# Designing a nanobody against a HEPN domain protein

A tryptophan sits in a loop of this target, a HEPN domain-containing protein from an unclassified Gemmatimonadota bacterium. Beside it lie helices carrying both hydrophobic and acidic side chains, and a nanobody is modelled against this mixed surface. Every structure here is computed, and every change in binding is a prediction, not a measurement.

Target sequence: MAAVESLVSGAIPTRWRTQMDEQLTDAERRVAAAAAYLASGAAARAIEEVYPGVMAAAIVRVWLRDEPWHTRRTHQELMRMMRDELPNGFLALFEMKGDRRNFAGWRAEDAQPLIEEARAFTSQTRAAVESWQKRSPTT

Starting nanobody: QVQLQESGGGLVQAGGSLRLSCAASGNSVFSGGAGWYRQAPGKEREFVAAIFSTGKTAYADSVKGRFTISRDNAKNTVYLQMNSLKPEDTAVYYCASLSYNYWGQGTQVTVSS

Predicted complex (target, then binder):
């Protein structure tokens, strides 16, 4: 039986590697767009854009835990898995039920801390992916 | 150094009421809003209620209609009014800022039959 240590030492399958990069790139794009909306005074639009960005980065963290994410798992399950890592504001936004997409009347001072924390969350997720890549080089 | 201090917990009979308070030591701690979470023994921490700086609120389904979150900006304080309490509301209740991830130390609420 051939030894597999060098190829499977915590490596994530190739399909997850591509999906992780695509998902994290989408997260980074959305957070940057949200920051631009905030700078233009469009606080409601900024929050609408940053929320799915944070969700995308959270899914990457699930994959980094070597756990599959698939279409049958719910966003409620994602929030439970990430409750100690996600900013409290995003946990609360998920729970806003039927008001989730109604950000009318939100101001820049409401949005700015969420954008700053989304940047930090996404940046930490990028650093974790880079650390994983050093441990699991491509062949 | 930012501190959040909960108060108002205790023992109460089912059907009773309690009012929790959370005072923040920093001026901007609740600028993005405040929330309440709870954890019963052997269970995961769960969301209870939040109030954003806009005044918009969110509630867990299990408490909607019974609990009301409010804030007093002059006192830098957030409240949770808990009515029609049930034994399943027994937990440690935590105050949290919605921005900057500050947490209080928790206050015990025990609802007896």
């Amino acid at each position: 039986m051939a030894a597999v240590e060098s190829l499977v030492s915590g490596a994530i399958p190739t399909r997850w590697r591509t999906q992780m990069d695509e998902q994290l790139t989408d997260a980074e794009r959305r957070v940057a767009a949200a920051a631009a909306y905030l700078a233009s005074g469009a606080a409601a639009r900024a929050i609408e854009e940053v929320y799915p960005g944070v969700m995308a980065a959270a899914i990457v963290r699930v994959w980094l835990r070597d756990e599959p994410w698939h279409t049958r798992r719910t966003h409620q399950e994602l929030m439970r898995m990430m409750r100690d890592e996600l900013p409290n504001g995003f946990l609360a936004l998920f729970e806003m039920k039927g008001d989730r997409r109604n950000f009318a009347g939100w101001r820049a001072e409401d949005a700015q801390p969420l954008i700053e924390e989304a940047r930090a969350f996404t940046s930490q997720t990028r650093a974790a992916v880079e650390s994983w890549q050093k441990r699991s080089p491509t062949t | 150094q930012v501190q959040l201090q909960e108060s108002g917990g205790g023992l109460v009979q089912a059907g009773g009421s309690l009012r929790l308070s959370c005072a923040a030591s920093g001026n901007s701690v609740f600028s993005g809003g405040a929330g309440w979470y709870r954890q019963a023994p052997g269970k995961e921490r769960e969301f209870v209620a939040a109030i954003f700086s806009t005044g918009k609120t969110a509630y867990a389904d299990s408490v909607k209609g019974r609990f009301t979150i409010s804030r007093d900006n002059a006192k830098n304080t957030v409240y949770l009014q808990m009515n029609s309490l049930k034994p399943e509301d027994t937990a440690v209740y935590y105050c949290a800022s919605l921005s900057y991830n500050y947490w209080g130390q928790g206050t015990q609420v025990t609802v007896s039959s």

Residues are numbered sequentially along each chain, without an antibody numbering scheme. At the start, the nanobody's CDR2 loop rests F52 on the target's A92, L93, M96 and that tryptophan, W106. Its CDR3 loop runs past target N88, G89, P113 and E117. All mutations are in the nanobody, and each design is compared with its parent, the best design so far.

## 1. What do A58G in CDR2 and S99R and Y100G in CDR3 do together?

Computed binding goes up, and this design becomes the parent. The nanobody shifts its pose. Y100 lay against target P113; G100 gives that up, keeps the backbone hydrogen bond to target E117 and adds one to the backbone of target N88. Glycine's flexibility may let the loop settle closer.

R99 leaves P113 and brings a positive charge near E117, while G58 eases away from target M96. The shift also costs F52 its packing on target A92 and L93. With so much moving, no single mutation can take the credit.

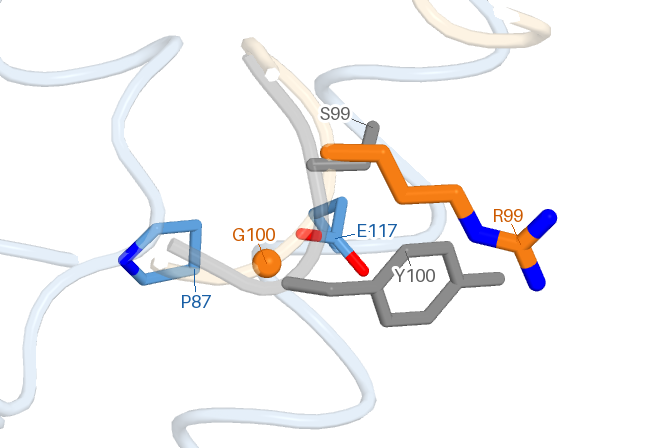
Y100G and S99R near target P87 and E117, with the old binder laid onto the new pose, old side chains gray, new ones orange and target residues blue. Throughout, dashed lines are the polar contacts of just the one model drawn; a bond that most other predictions lack is treated as absent in the text.

## 2. How does the nanobody respond to T54D in CDR2 and G100S in CDR3?

Computed binding goes down sharply. No reliable pose emerges, so the explanation must come from the parent, where T54 touches target E109 and hydrogen-bonds to target D110. Aspartate would put a negative charge beside both acids. Serine might also disturb the backbone bonds that G100 makes.

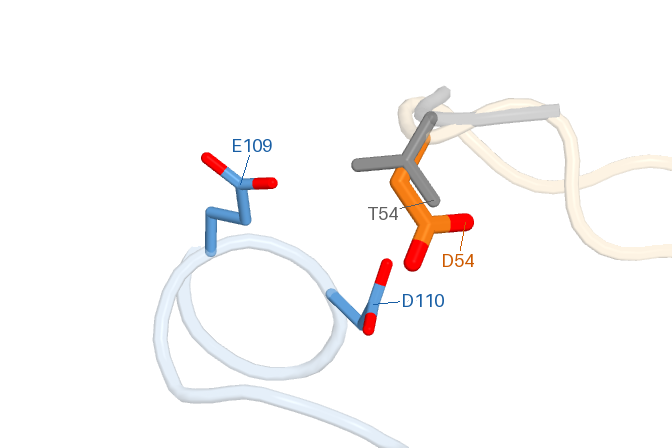
T54D near target E109 and D110, with the variant laid onto the parent's pose.

## 3. What happens with G58H in CDR2 and A96E in CDR3?

The pair is computed to be strongly unfavorable, again without a trustworthy pose. In the parent, G58 only grazes target M96, and the nanobody's A96 grazes target N88. A ring or a charged side chain may fit poorly in these places, but either could be responsible.

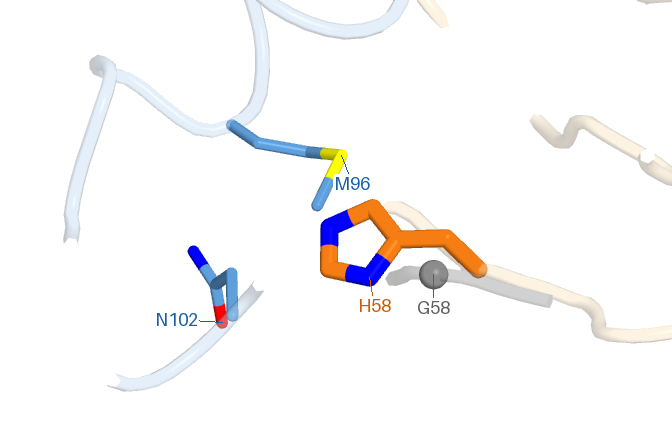
G58H with target M96 and N102.

## 4. Do F30A and G32N in CDR1 change anything?

Computed binding goes up, and both mutations pass into the new parent. Neither position holds a steady contact with the target before or after, so the contacts do not explain the gain. An indirect effect on loop shape is possible.

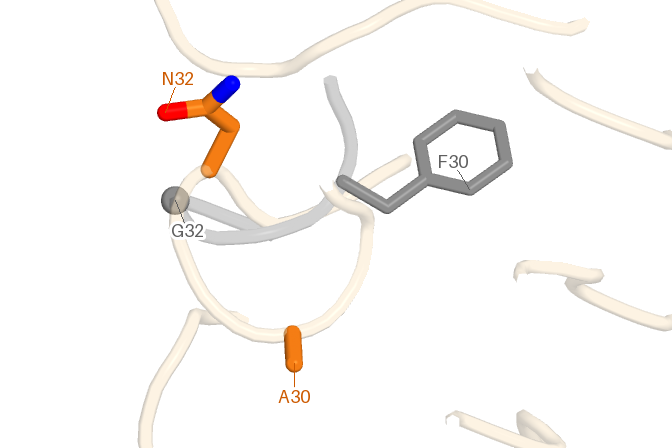
F30A and G32N, with the old binder laid onto the new pose and no target residue close enough to draw.

## 5. What comes of T54R in CDR2 and L98K in CDR3?

Computed binding goes down a long way. R54 still lies against target E109 and D110, but it loses threonine's hydrogen bond and forms no salt bridge in return. L98 packed on target G89 and bonded to its backbone, whereas K98 only brushes the area. Nearby, G100 loses its bonds to target N88 and E117. Positive charge alone seems a poor substitute for a close fit.

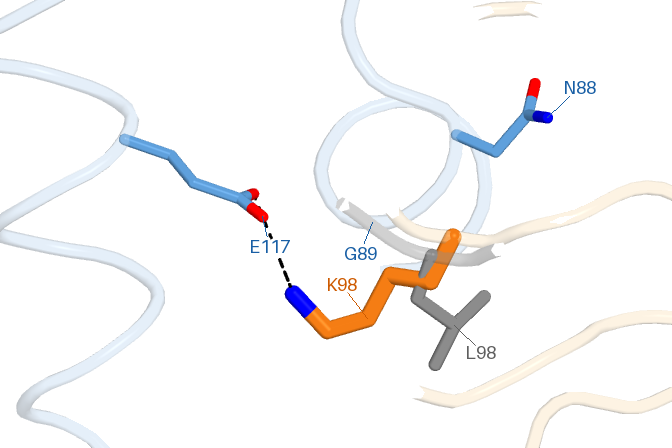
L98K with target N88, G89 and E117.

## 6. How do A96Y and R99E, both in CDR3, fare?

They are computed to be very unfavorable. In this parent, R99 forms salt bridges with target E116 and E117. E99 holds no lasting contact, as expected of an acid facing acids, and G100 loses its bond to target N88. Y96 packs on N88 just as alanine did, which makes the charge reversal the likelier cause.

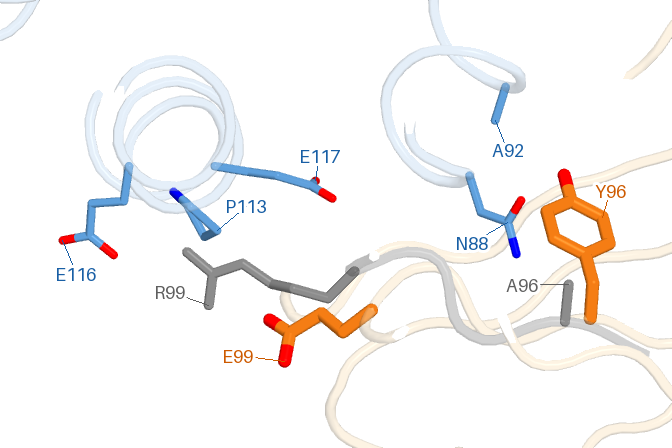
R99E and A96Y with target N88, A92, P113, E116 and E117.

## 7. What if CDR2 takes T54K, K56Q and T57F?

Computed binding goes down. K54 still touches target D110 but loses the hydrogen bond to it and the contact with E109. Q56 stays against target W106, trading lysine's salt bridge with D110 for a neutral hydrogen bond. F57 barely reaches target M96 and N102. A looser hold on D110 plausibly explains the decline.

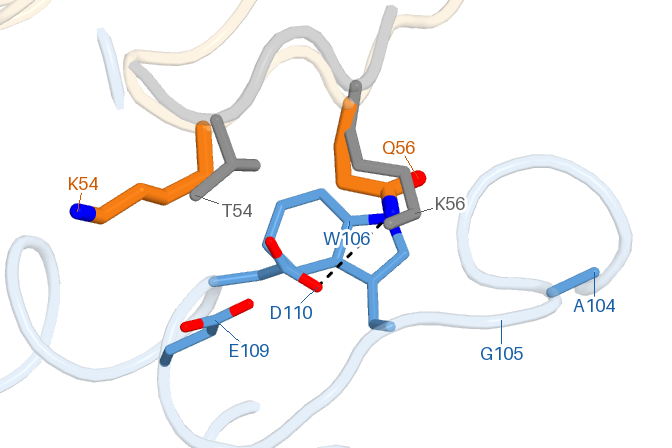
K56Q and T54K with target A104, G105, W106, E109 and D110.

## 8. Where do A30G in CDR1, S53P in CDR2 and R99S in CDR3 lead?

Computed binding stays about level, and the parent is kept. Position 30 remains out of contact, and P53 rests on target P113, which serine only skimmed. S99 gives up the salt bridges to target E116 and E117. Either those bridges are worth little or the other mutations offset their loss.

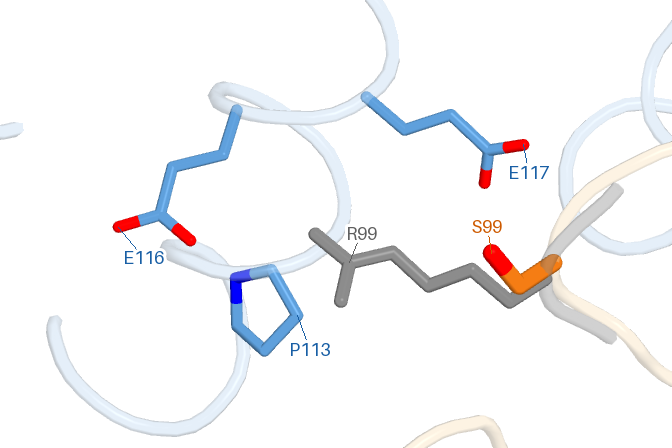
R99S with target P113, E116 and E117.

## 9. What is the effect of S53P and T54S in CDR2?

This pair is computed to be favorable and gives the next parent. P53 now packs on target E109 and D110. S54 keeps the side-chain hydrogen bond to D110, adds another through its backbone, bonds to the backbone of target G105 and touches target R107.

Serine retains threonine's hydroxyl without the methyl group, and proline restricts the backbone. Together they may seat the turn more closely, though their separate shares are unknown.

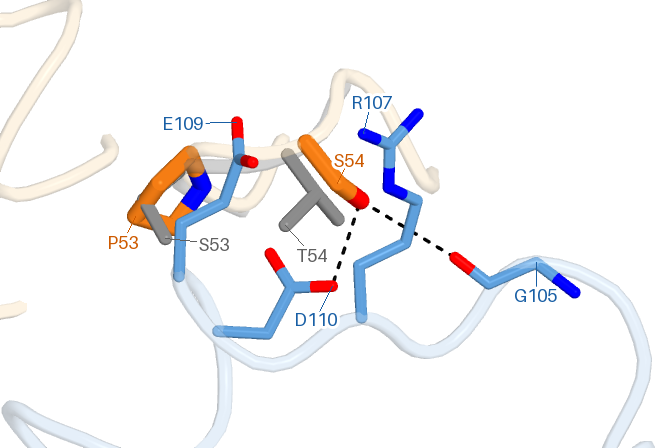
T54S and S53P with target G105, R107, E109 and D110, the old binder laid onto the new pose.

## 10. How does CDR2 take to F52Y and G58S?

Computed binding goes down steeply. The parent's F52 packs on target A92, L93, M96 and W106. Y52 keeps W106 but leaves the others for target D110, perhaps because its hydroxyl suits a hydrophobic patch poorly. S54 also loses its bond to target G105. S58 presses on M96, which glycine hardly touched, and may share the blame.

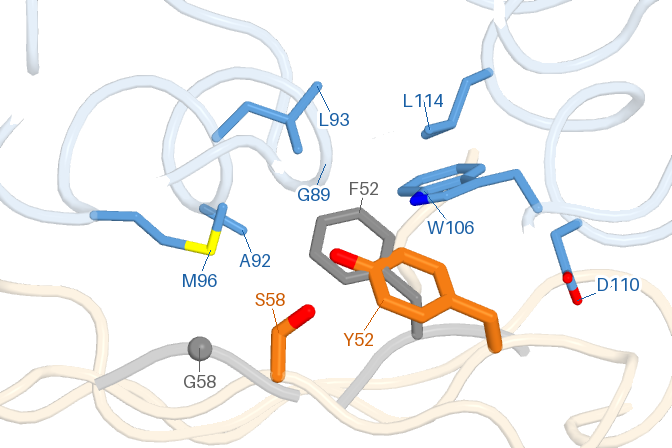
F52Y and G58S with target G89, A92, L93, M96, W106, D110 and L114.

## 11. What follows from A50V in CDR2 and A96Y in CDR3?

Computed binding is essentially unchanged, so the parent stays. The larger V50 reaches target A92 and M96, and Y96 leans on target N88. Meanwhile, framework F47 loses A92 and L98 loses N88, so contacts seem to be exchanged with no net gain. That tyrosine is tolerated here supports the suspicion of R99E in design 6.

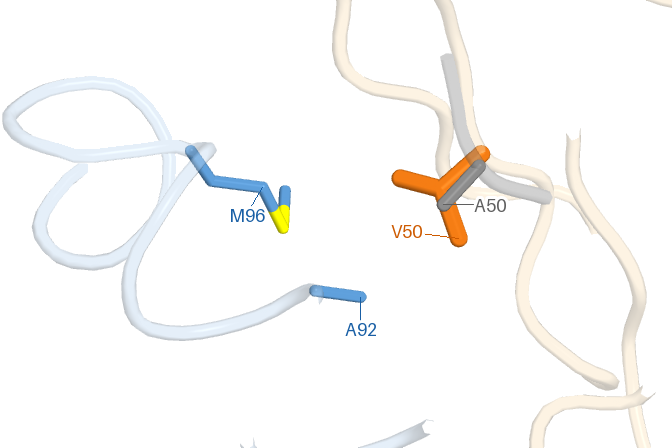
A50V with target A92 and M96.

## 12. What do S54N in CDR2 and L98A in CDR3 bring?

The combination is computed to be highly unfavorable. N54 merely rests on target D110, without serine's hydrogen bonds to it or to target G105. Asparagine is polar but probably too large for that arrangement. A98 preserves the backbone bond to target G89 but lacks the reach for leucine's packing on N88 and G89. Both losses could matter.

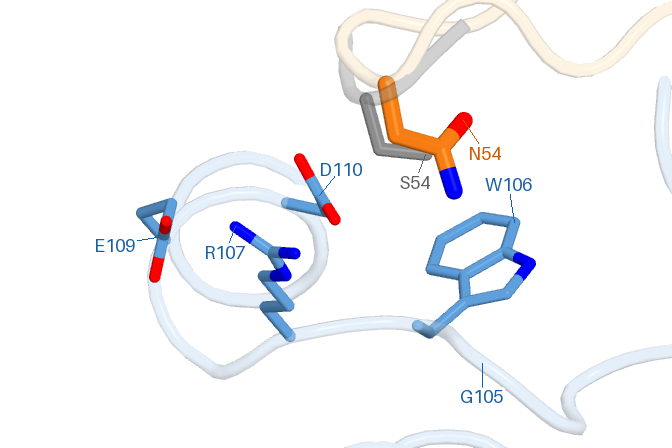
S54N with target G105, W106, R107, E109 and D110.

## 13. How do S54Y in CDR2 and A96S in CDR3 compare with the parent?

Computed binding goes down by a wide margin. Y54 touches only target E109, with its hydroxyl apparently too far out to replace serine's bonds. P53 comes away from target E109 and D110, and F52 from target L93. Like alanine, S96 scarcely meets target N88, so the bulk at 54 is the more probable cause.

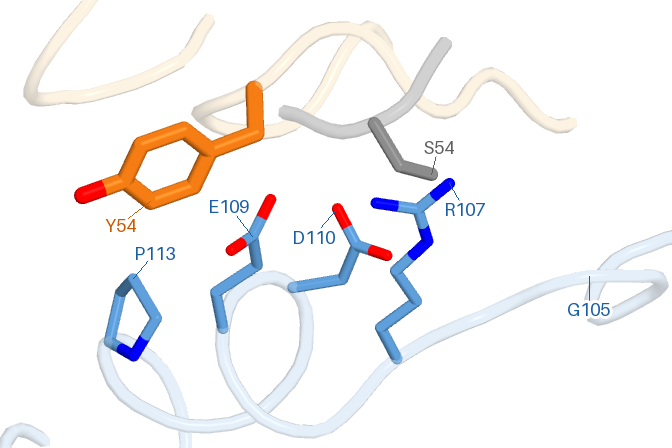
S54Y with target G105, R107, E109, D110 and P113.

## 14. What about S28T in CDR1 and T57I in CDR2?

Computed binding hardly moves, and neither mutation is kept. Position 28 has no steady target contact with either side chain, and I57 skims target M96 and D99 as threonine did. Both probably lie too far from the target for these changes to count.

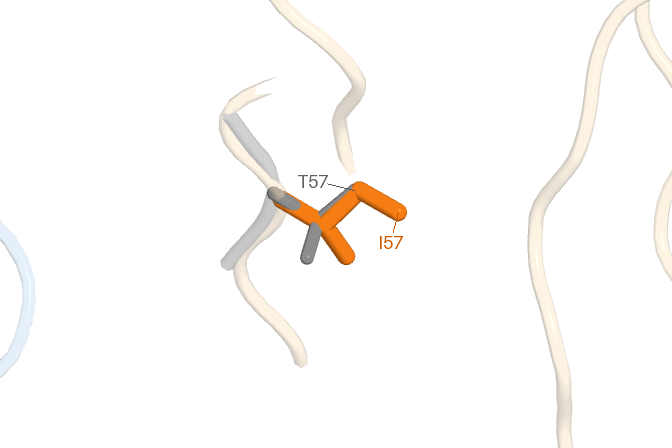
T57I, with no target residue close enough to draw.

## 15. What results from F52P in CDR2 and Y102A in CDR3?

Computed binding goes far down. P52 touches target W106 and D110 but no longer reaches A92, L93 or M96, and S54 loses its hold on target G105 and R107. The nanobody's A102 keeps the backbone bond that tyrosine made to target N88, which points toward the missing phenyl ring as the larger problem.

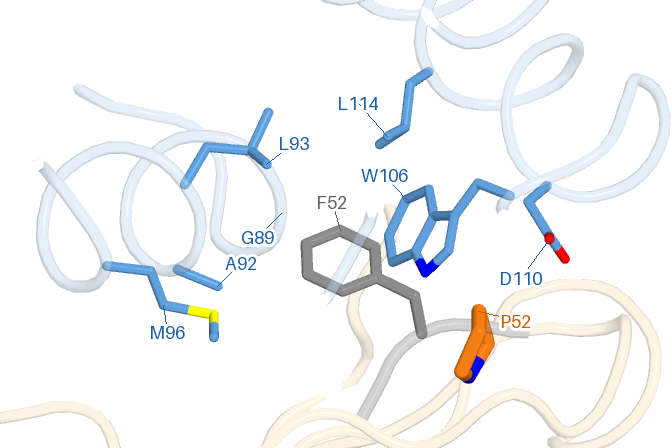
F52P with target G89, A92, L93, M96, W106, D110 and L114.

## 16. How do F52L in CDR2 and S97T in CDR3 turn out?

They are computed to be unfavorable, though less severely than the other designs that alter position 52. Leucine is hydrophobic, yet it too leaves target A92, L93 and M96, touching W106 and D110 instead. The bond from S54 to target G105 is lost again. T97 keeps serine's backbone bond to target N88, although the nanobody's Y102 loses its own. Phenylalanine's size and flat shape may matter as much as its hydrophobicity.

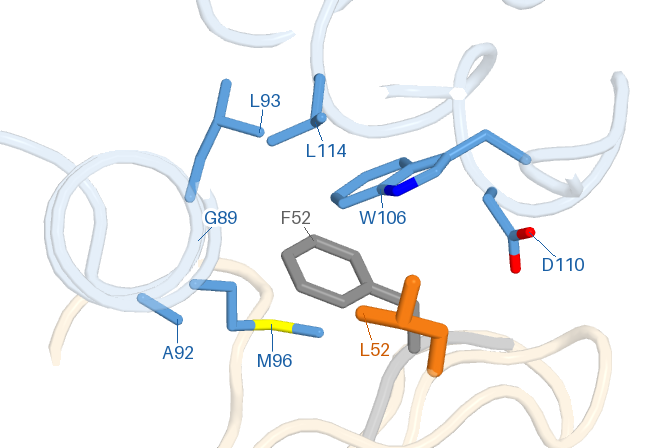
F52L with target G89, A92, L93, M96, W106, D110 and L114.

## What this target wants from a binder

The best design is design 9, which carries F30A, G32N, S53P, T54S, A58G, S99R and Y100G. Its computed binding is far above that of the starting nanobody, and its interface is predicted with confidence.

Final nanobody: QVQLQESGGGLVQAGGSLRLSCAASGNSVASNGAGWYRQAPGKEREFVAAIFPSGKTGYADSVKGRFTISRDNAKNTVYLQMNSLKPEDTAVYYCASLRGNYWGQGTQVTVSS

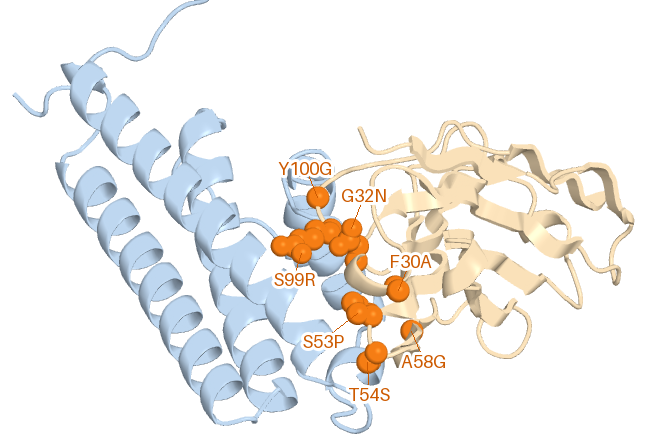
The whole final complex, with the target pale blue, the binder pale orange and the side chains that differ from the start as orange spheres.

In CDR2, the predictions favor phenylalanine at 52, spanning target A92, L93, M96 and W106. They favor a small hydroxyl side chain at 54, best of all serine following proline at 53, to bond with target G105 and D110. K56 lies along the same target loop, against G105 and W106.

In CDR3, they favor a backbone that can hydrogen-bond to target N88, G89 and E117, with leucine packing at 98 and glycine at 100. Arginine at 99 complements target E116 and E117, although a design with serine there holds level.

The predictions argue against acids facing the target's acidic patches, anything larger than threonine at 54, and tyrosine, proline or leucine at 52. Designs that enlarge G58 or replace L98 also fare poorly. Because every mutation is tested alongside others, these preferences remain inferences, best supported at positions 52 and 54.